User: The target is an HPt domain-containing protein from a Syntrophobacteraceae bacterium, and its helices mix greasy side chains with charged ones. How can a nanobody cover the former without stranding the latter away from water?

Target sequence: MERVEGDRELLRELLHLYFQEYPKLLAGISLAIDSRQADHVERLAHSLKSALLNLSAKPAADAAYHVERLGRDSKFQEAAASLTLLKKQLEVLHNAMVQHLKTSLP

Starting nanobody: QVQLVESGGGLVQPGGSLRLSCVASGFTFDDLLANWFRQAPGKEREFVAGVILVLGRTYYADSVKGRFTVSRDDAKNTVYLQMNSLKPEDTGVYYCKRDYLYRPEDLWGQGTQVTVSS

In silico complex, binder last:
């Protein structure tokens, strides 16, 4: 796994974009579940899943996919429980990414 | 620790108004969403209104649109629910719920009773 400096800078940019966007997606998903808007749960969870796949965060992306599917099927109680698990995965991912950025700085 | 305290409930006649408050104590930099729910006796808890805190965008259940307004005072860590033109079907316990980015479980207040009756 070699890396040129350009690829490290691209990863840093992707992480900063992710940090700006995922709280908004998560808040939207939570509101859509609470207000029982199935199409919004599916759409927003799909967007979060795609962002996580771009970061190669497979466990978190799988958790987002479960929320997406449950939203599609209008299973809001199960979606709320799945959202709790997704939040745990996002916390783990967040801490890992912060640590990675620390080791990438001069 | 973050704690939520609701207040402002009471007994009011139909057509009246009440303003509910939800005060969050403690540091809440990861605060995503504040919602109001209500529960009438023998019924499931239902969504009433909410605000996506990172966007400032509000949303209302159809049954309360035009009558209820959510607002916030970030300096006081408080979210309000202004309830106007109250009807007997608005009777119930009103709960504040907060979602946080780094807390997997939602945080709920203790609830405040709203009773609308002649």
């Amino acid at each position: 796994m070699e890396r040129v400096e350009g690829d490290r800078e691209l990863l840093r940019e992707l992480l900063h974009l992710y940090f700006q966007e995922y709280p908004k997606l998560l808040a939207g998903i939570s509101l859509a579940i609470d207000s029982r808007q199935a199409d919004h749960v599916e759409r927003l969870a799909h967007s979060l899943k795609s962002a996580l796949l771009n970061l190669s965060a497979k466990p978190a992306a799988d958790a987002a996919y479960h929320v997406e599917r449950l939203g599609r099927d209008s299973k809001f109680q199960e979606a709320a429980a799945s959202l709790t698990l997704l939040k745990k995965q996002l916390e783990v991912l967040h801490n890992a990414m912060v640590q990675h950025l620390k080791t990438s700085l001069p | 620790q973050v704690q939520l305290v609701e207040s402002g409930g009471g007994l009011v006649q139909p057509g009246g108004s009440l303003r509910l408050s939800c005060v969050a104590s403690g540091f809440t930099f990861d605060d995503l969403l504040a919602n109001w729910f209500r529960q009438a006796p023998g019924k499931e808890r239902e969504f009433v209104a909410g605000v996506i805190l990172v966007l400032g965008r509000t949303y209302y259940a159809d049954s309360v649109k035009g009558r209820f307004t959510v607002s916030r005072d970030d300096a006081k860590n408080t979210v309000y629910l202004q309830m106007n033109s109250l009807k007997p079907e608005d009777t119930g316990v009103y709960y504040c719920k907060r979602d946080y980015l780094y807390r997997p479980e939602d945080l709920w207040g203790q609830g405040t009773q709203v009773t609308v009756s002649s």

Reply: It needs both a close fit and suitable polar partners, which each replacement tests against the incumbent, the best design so far. All structures and changes in binding here are predictions, not measurements. Numbering runs sequentially along each chain, without an antibody scheme.

User: Does Pro104Leu, in the nanobody's CDR3 loop, make association with the target less stable?

Reply: Yes, association is predicted to become less stable. Leucine frees a backbone that proline restrains, but neither design has a dependable placement on the target, so contacts cannot explain the result. The starting design remains the incumbent.

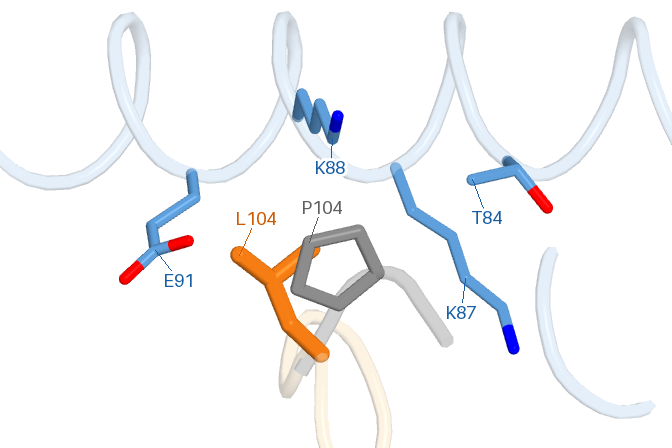
Close-up of Pro104Leu, with the old side chain gray, the new one orange, and target residues Thr84, Lys87, Lys88 and Glu91 blue. These views use one predicted model apiece and draw its polar contacts as dashes; the text follows the consensus of the predictions, so the two can differ.

User: Does Tyr102Met, also in CDR3, tend to improve or spoil binding?

Reply: It improves predicted binding greatly, and this variant becomes the incumbent. With tyrosine the complex is poorly defined, whereas methionine settles against the target's Glu91 and His94. A slim, flexible, nonpolar chain may follow that surface better than a rigid ring.

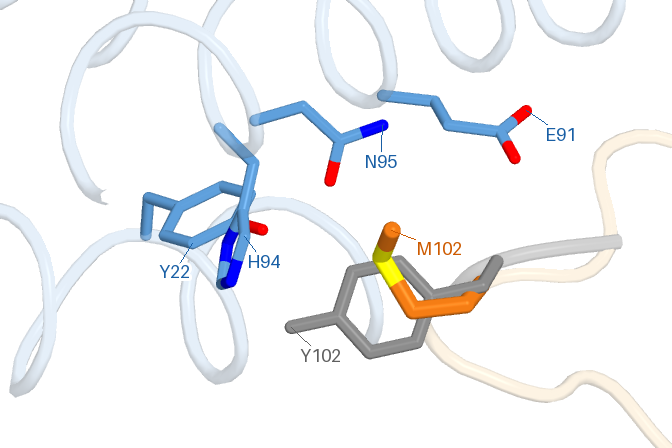
Tyr102Met with target residues Tyr22, Glu91, His94 and Asn95.

User: What would you expect Val54Ile, in CDR2, to do to binding strength?

Reply: Probably strengthen it, so the replacement is carried forward. Valine rests on the target's Lys24, and isoleucine keeps that contact while also reaching Pro23. The extra carbon plausibly covers more of the nonpolar surface formed by the proline ring and the lysine's hydrocarbon stem.

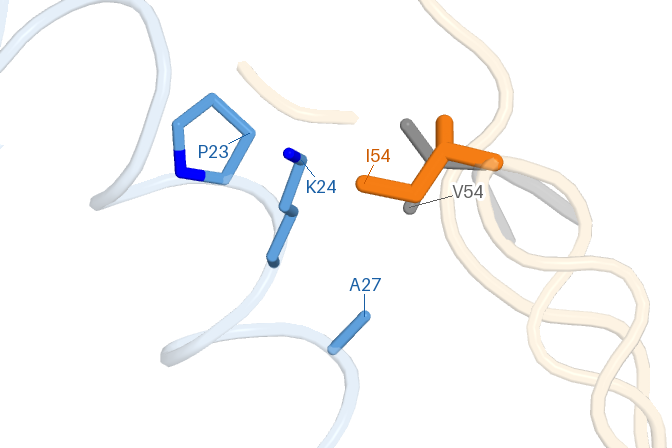
Val54Ile with target residues Pro23, Lys24 and Ala27.

User: Does Met102Phe make the association less stable?

Reply: Yes, the modelled complex is less stable, and methionine stays. Phenylalanine still lies against the target's Glu91 and His94, but the binder's Pro104 comes off target Lys87, and its Asp99 nears the like-charged target Asp34. The ring may fit less comfortably, though these shifts need not be the cause.

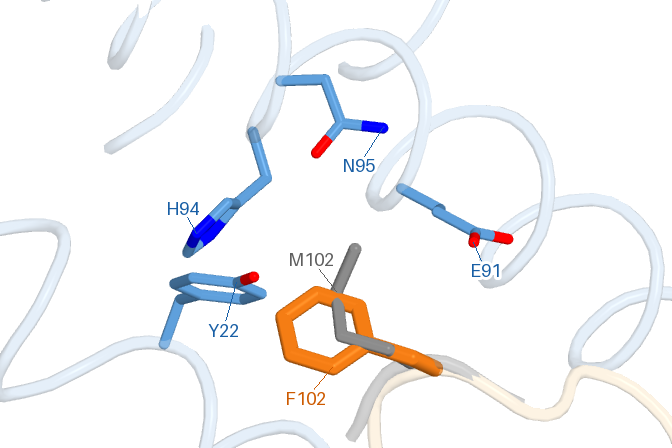
Met102Phe with target residues Tyr22, Glu91, His94 and Asn95.

User: Does Leu101Ala, next door in CDR3, improve or spoil binding?

Reply: It spoils predicted binding badly and is dropped. Leucine nestles against the target's Tyr22 and Pro23, while the alanine variant has no reliable binding position. A lone methyl group is presumably too short to cover those rings.

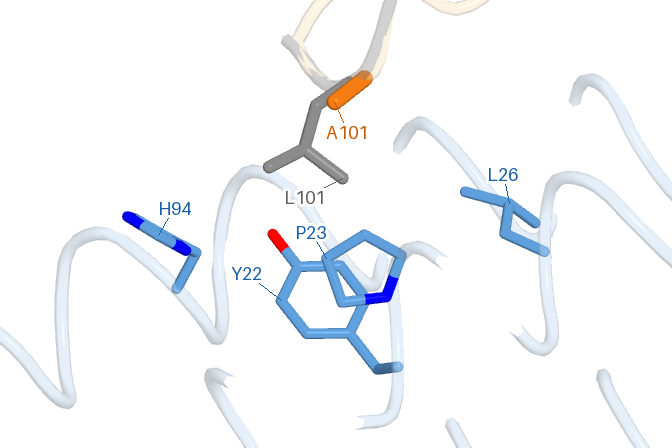
Leu101Ala with target residues Tyr22, Pro23, Leu26 and His94.

User: What should Leu33Ile, in CDR1, do to binding strength?

Reply: Probably weaken it sharply, so leucine is kept. It sits against the target's Ser30 and Leu31, and with isoleucine the docking becomes uncertain. The two side chains are isomers, which suggests that shape matters here beyond greasiness.

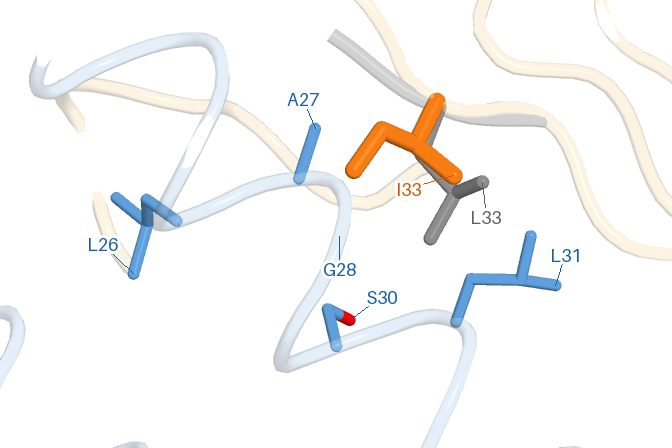
Leu33Ile, with the variant laid onto the earlier design's pose, beside target residues Leu26, Ala27, Gly28, Ser30 and Leu31.

User: Does Ile54Gln destabilize the complex?

Reply: Yes, considerably in the prediction, and isoleucine stays. Its contacts with the target's Pro23 and Lys24 give way to a complex with no clear arrangement. An amide could in principle hydrogen-bond to lysine, but this patch seems to favor hydrocarbon.

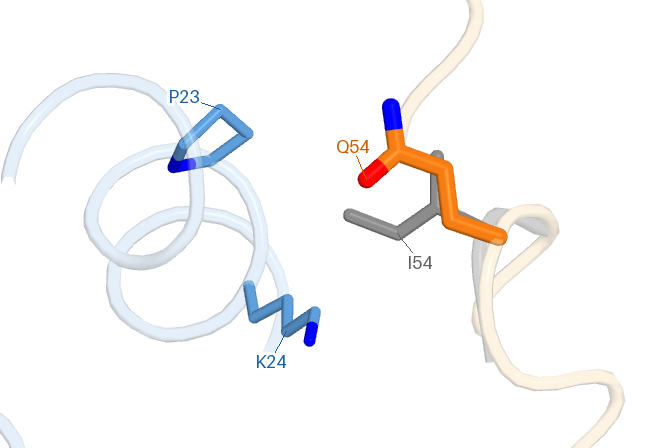
Ile54Gln with target residues Pro23 and Lys24.

User: Is Met102Ser likely to help or hurt binding?

Reply: It hurts predicted binding severely, so the incumbent stands. Methionine spans the target's Glu91 and His94, whereas serine leaves the nanobody without a convincing placement. Although those target residues are polar, a small hydroxyl-bearing side chain apparently cannot replace a long one lying across them.

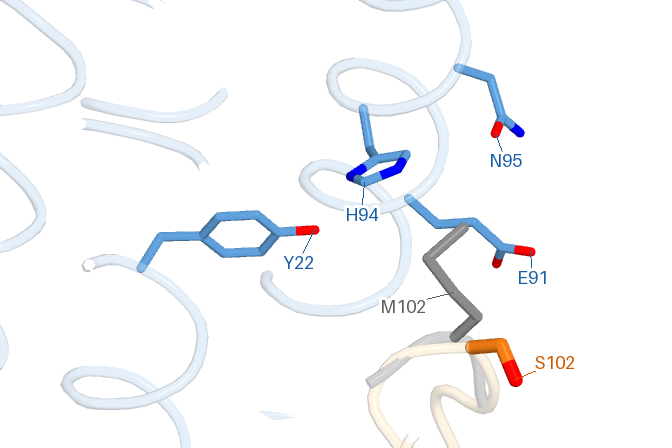
Met102Ser with target residues Tyr22, Glu91, His94 and Asn95.

User: What do you expect from Pro104Arg?

Reply: Probably much weaker binding, and it is not retained. In the incumbent, proline leans on the target's Lys87 and Lys88, but with arginine no trustworthy pose emerges. A positive charge beside two lysines is a plausible liability, as is losing proline's restraint on the loop.

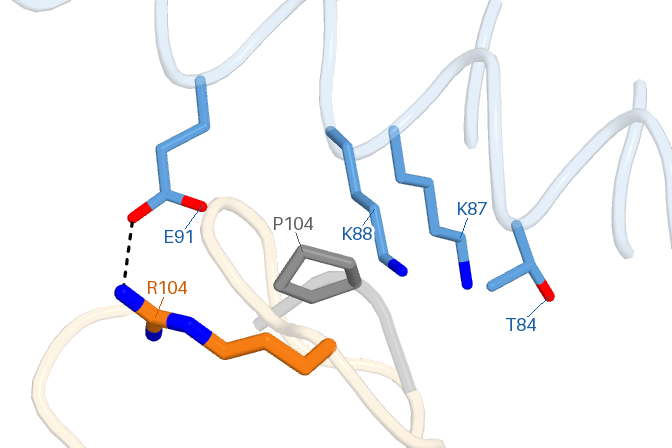
Pro104Arg with target residues Thr84, Lys87, Lys88 and Glu91.

User: Does Asp106Gly, further along CDR3, make association less stable?

Reply: No, predicted stability is about the same, and the incumbent is unchanged. Aspartate only grazes the target's Lys87, and glycine makes no lasting contact, so the position appears peripheral. Binder Pro104 again leaves Lys87 and binder Asp99 approaches target Asp34, which suggests these shifts alone do not explain the Met102Phe result.

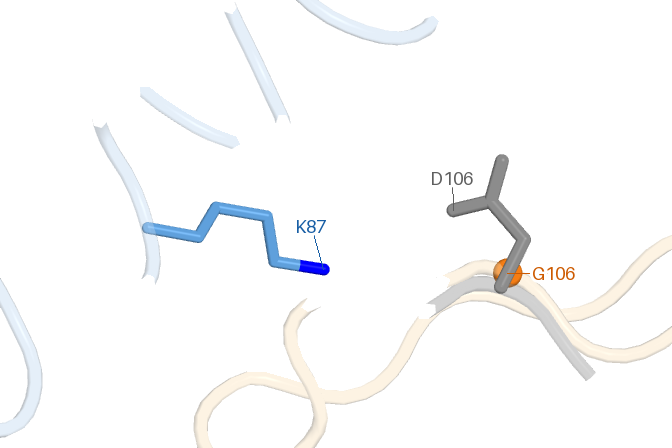
Asp106Gly with target residue Lys87.

User: Does restoring tyrosine, with Met102Tyr, improve or spoil binding?

Reply: It spoils computed binding substantially, and methionine remains. Where methionine fits against the target's Glu91 and His94, tyrosine merely brushes them and Tyr22, and binder Pro104 loses its contact with target Lys87. Since phenylalanine costs less, the hydroxyl may compound an already awkward fit for the ring.

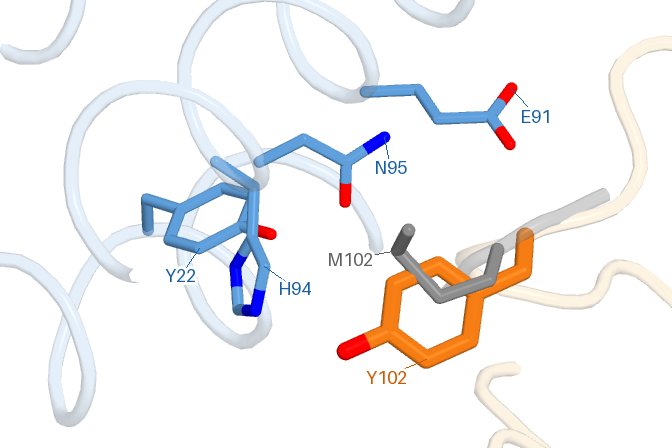
Met102Tyr with target residues Tyr22, Glu91, His94 and Asn95.

User: What would Leu101Met do to the strength of binding?

Reply: Probably weaken it a great deal, so leucine stays. Methionine touches the same target residues, Tyr22 and Pro23, but the binder's neighboring Met102 loses contact with target Glu91. Leucine's branched shape may both fill its own site and help position the next residue.

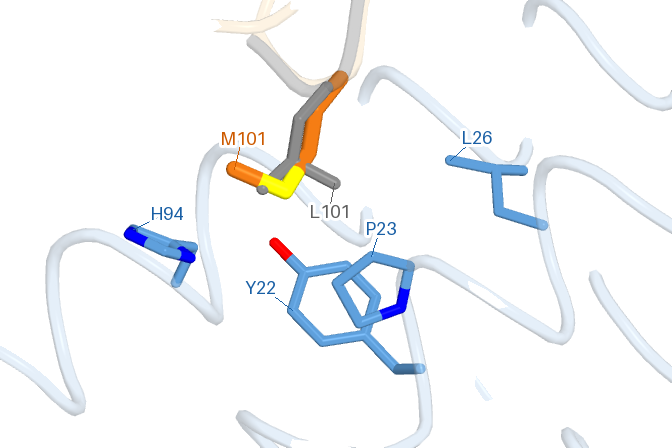
Leu101Met with target residues Tyr22, Pro23, Leu26 and His94.

User: Does Asn35Lys, in CDR1, make the complex less stable?

Reply: Yes, far less stable by prediction, and it is set aside. Asparagine hydrogen-bonds to the target's Asp34, while the lysine variant has no well-defined pose. Opposite charges look attractive, but lysine may be too long here, and the binder's Lys97 already pairs with that aspartate.

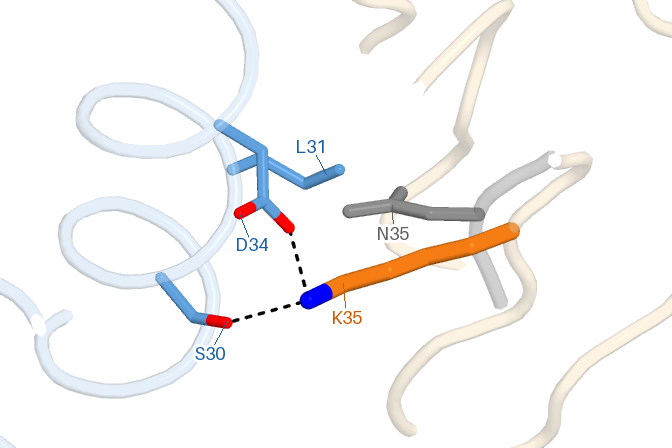
Asn35Lys with target residues Ser30, Leu31 and Asp34.

User: Does Pro104Tyr tend to improve or spoil binding?

Reply: It spoils modelled binding heavily, and proline is kept. Tyrosine preserves the contacts with the target's Lys87 and Lys88, and binder Asp99 even gains a salt bridge to Lys87, so the contacts do not explain the loss. With leucine, arginine and tyrosine all faring worse, proline's control of loop shape is a reasonable inference.

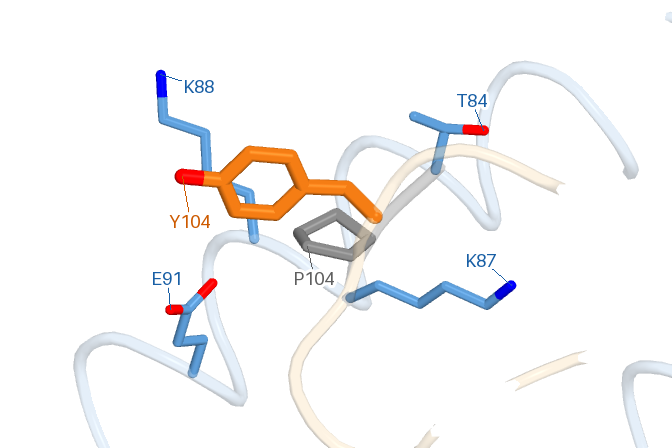
Pro104Tyr with target residues Thr84, Lys87, Lys88 and Glu91.

User: What would you expect of Lys97Gln, at the base of CDR3?

Reply: Probably a large drop in binding strength, so lysine remains. It forms a salt bridge with the target's Asp34, and with neutral glutamine the nanobody's position is unresolved. Covering a carboxylate takes it away from water, and a positive partner likely offsets that cost.

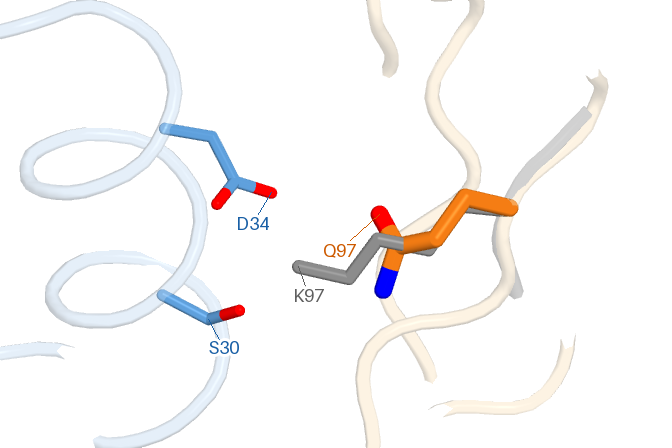
Lys97Gln, with the variant laid onto the earlier design's pose, beside target residues Ser30 and Asp34.

User: Does Phe29Ser, in CDR1, make association less stable?

Reply: No, association is predicted to become more stable, and this variant is the new incumbent. Neither side chain makes consistent contact with the target, so the contacts offer no explanation. An indirect effect on the shape of CDR1 is possible but speculative.

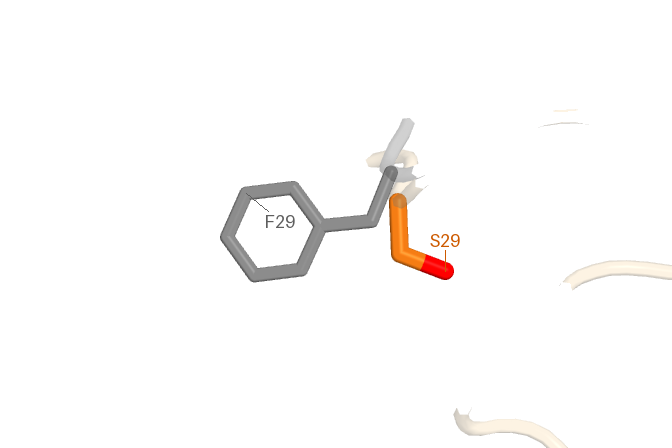
Phe29Ser, with no target residue close enough to be drawn.

User: Does Leu101Gly help or hurt binding?

Reply: It hurts predicted binding greatly and is discarded. Leucine's contacts with the target's Tyr22 and Pro23 disappear along with any dependable docking. As with alanine, the likely problem is lost nonpolar coverage, and glycine may also loosen the loop.

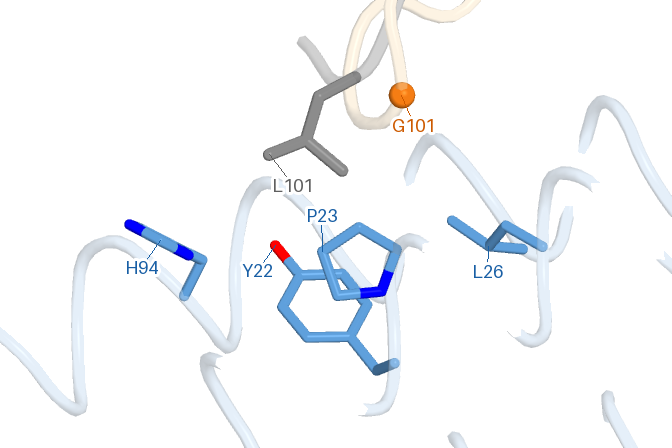
Leu101Gly with target residues Tyr22, Pro23, Leu26 and His94.

User: What would Leu33Val do to binding strength, if anything?

Reply: Probably nothing, so the incumbent keeps leucine. Valine retains contact with the target's Leu31 and trades Ser30 for Ala27, while binder Leu32 gains Ala27 and binder Tyr59 loses Leu31. These changes may balance out. Valine branches near the backbone just as isoleucine does, so branching alone cannot explain isoleucine's result. Its greater bulk might, although that comparison predates Phe29Ser.

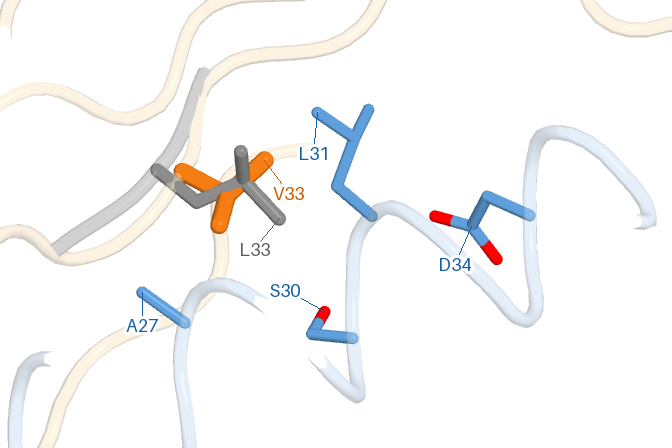
Leu33Val with target residues Ala27, Ser30, Leu31 and Asp34.

User: Does Asn35Thr make the association less stable?

Reply: No, computed stability is about the same, and asparagine stays. Threonine preserves the hydrogen bond to the target's Asp34 and also presses against it, while binder Lys97 loses its close packing there. A compact, neutral hydrogen-bond donor seems to suffice.

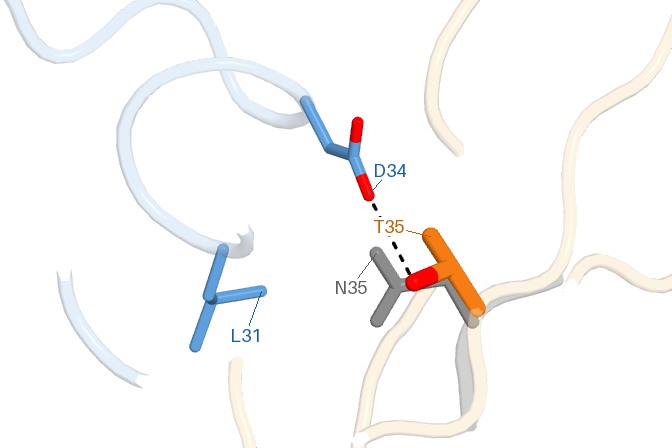
Asn35Thr with target residues Leu31 and Asp34.

User: Which design comes out best overall?

Reply: The one carrying Phe29Ser/Val54Ile/Tyr102Met. Its predicted binding is far better than the starting design's, and its interface is modelled with confidence.

Final nanobody: QVQLVESGGGLVQPGGSLRLSCVASGFTSDDLLANWFRQAPGKEREFVAGVILILGRTYYADSVKGRFTVSRDDAKNTVYLQMNSLKPEDTGVYYCKRDYLMRPEDLWGQGTQVTVSS

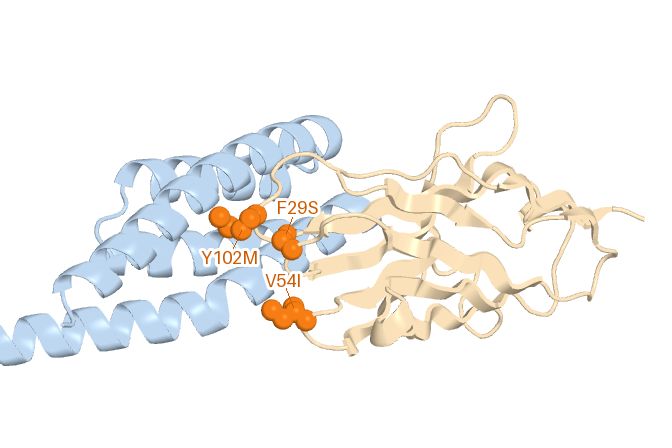
The whole final complex, with the target pale blue, the binder pale orange, and side chains that differ from the start as orange spheres.

User: What does this target want from a binder?

Reply: The predictions favor closely fitted nonpolar side chains along its helices. Binder Leu101 covers target Tyr22 and Pro23, Met102 lies across Glu91 and His94, and Ile54 covers Pro23 and Lys24. At binder position 33, leucine or valine suits target Leu31. The binder's Leu32, Ile52, Leu55 and Tyr59, with framework Phe37 and Phe47, extend the contact surface, though no variant tests them.

For target Asp34, the predictions favor a positive partner at binder position 97 and a small neutral donor, asparagine or threonine, at 35. Target Lys87 and Lys88 suit proline at binder position 104. Also present but untested are backbone hydrogen bonds from binder Arg103 and Pro104 to Lys87, a salt bridge from binder Glu105 to Lys88, and a hydrogen bond from binder Asp99 to target Ser30. Away from the interface, serine is favored over phenylalanine at binder position 29, and aspartate at 106 appears dispensable.

On the binder, the predictions argue against shrinking or unbranching Leu101, putting an aromatic ring or serine at 102, placing glutamine at 54 or isoleucine at 33, replacing Pro104, neutralizing Lys97, or adding a lysine at 35.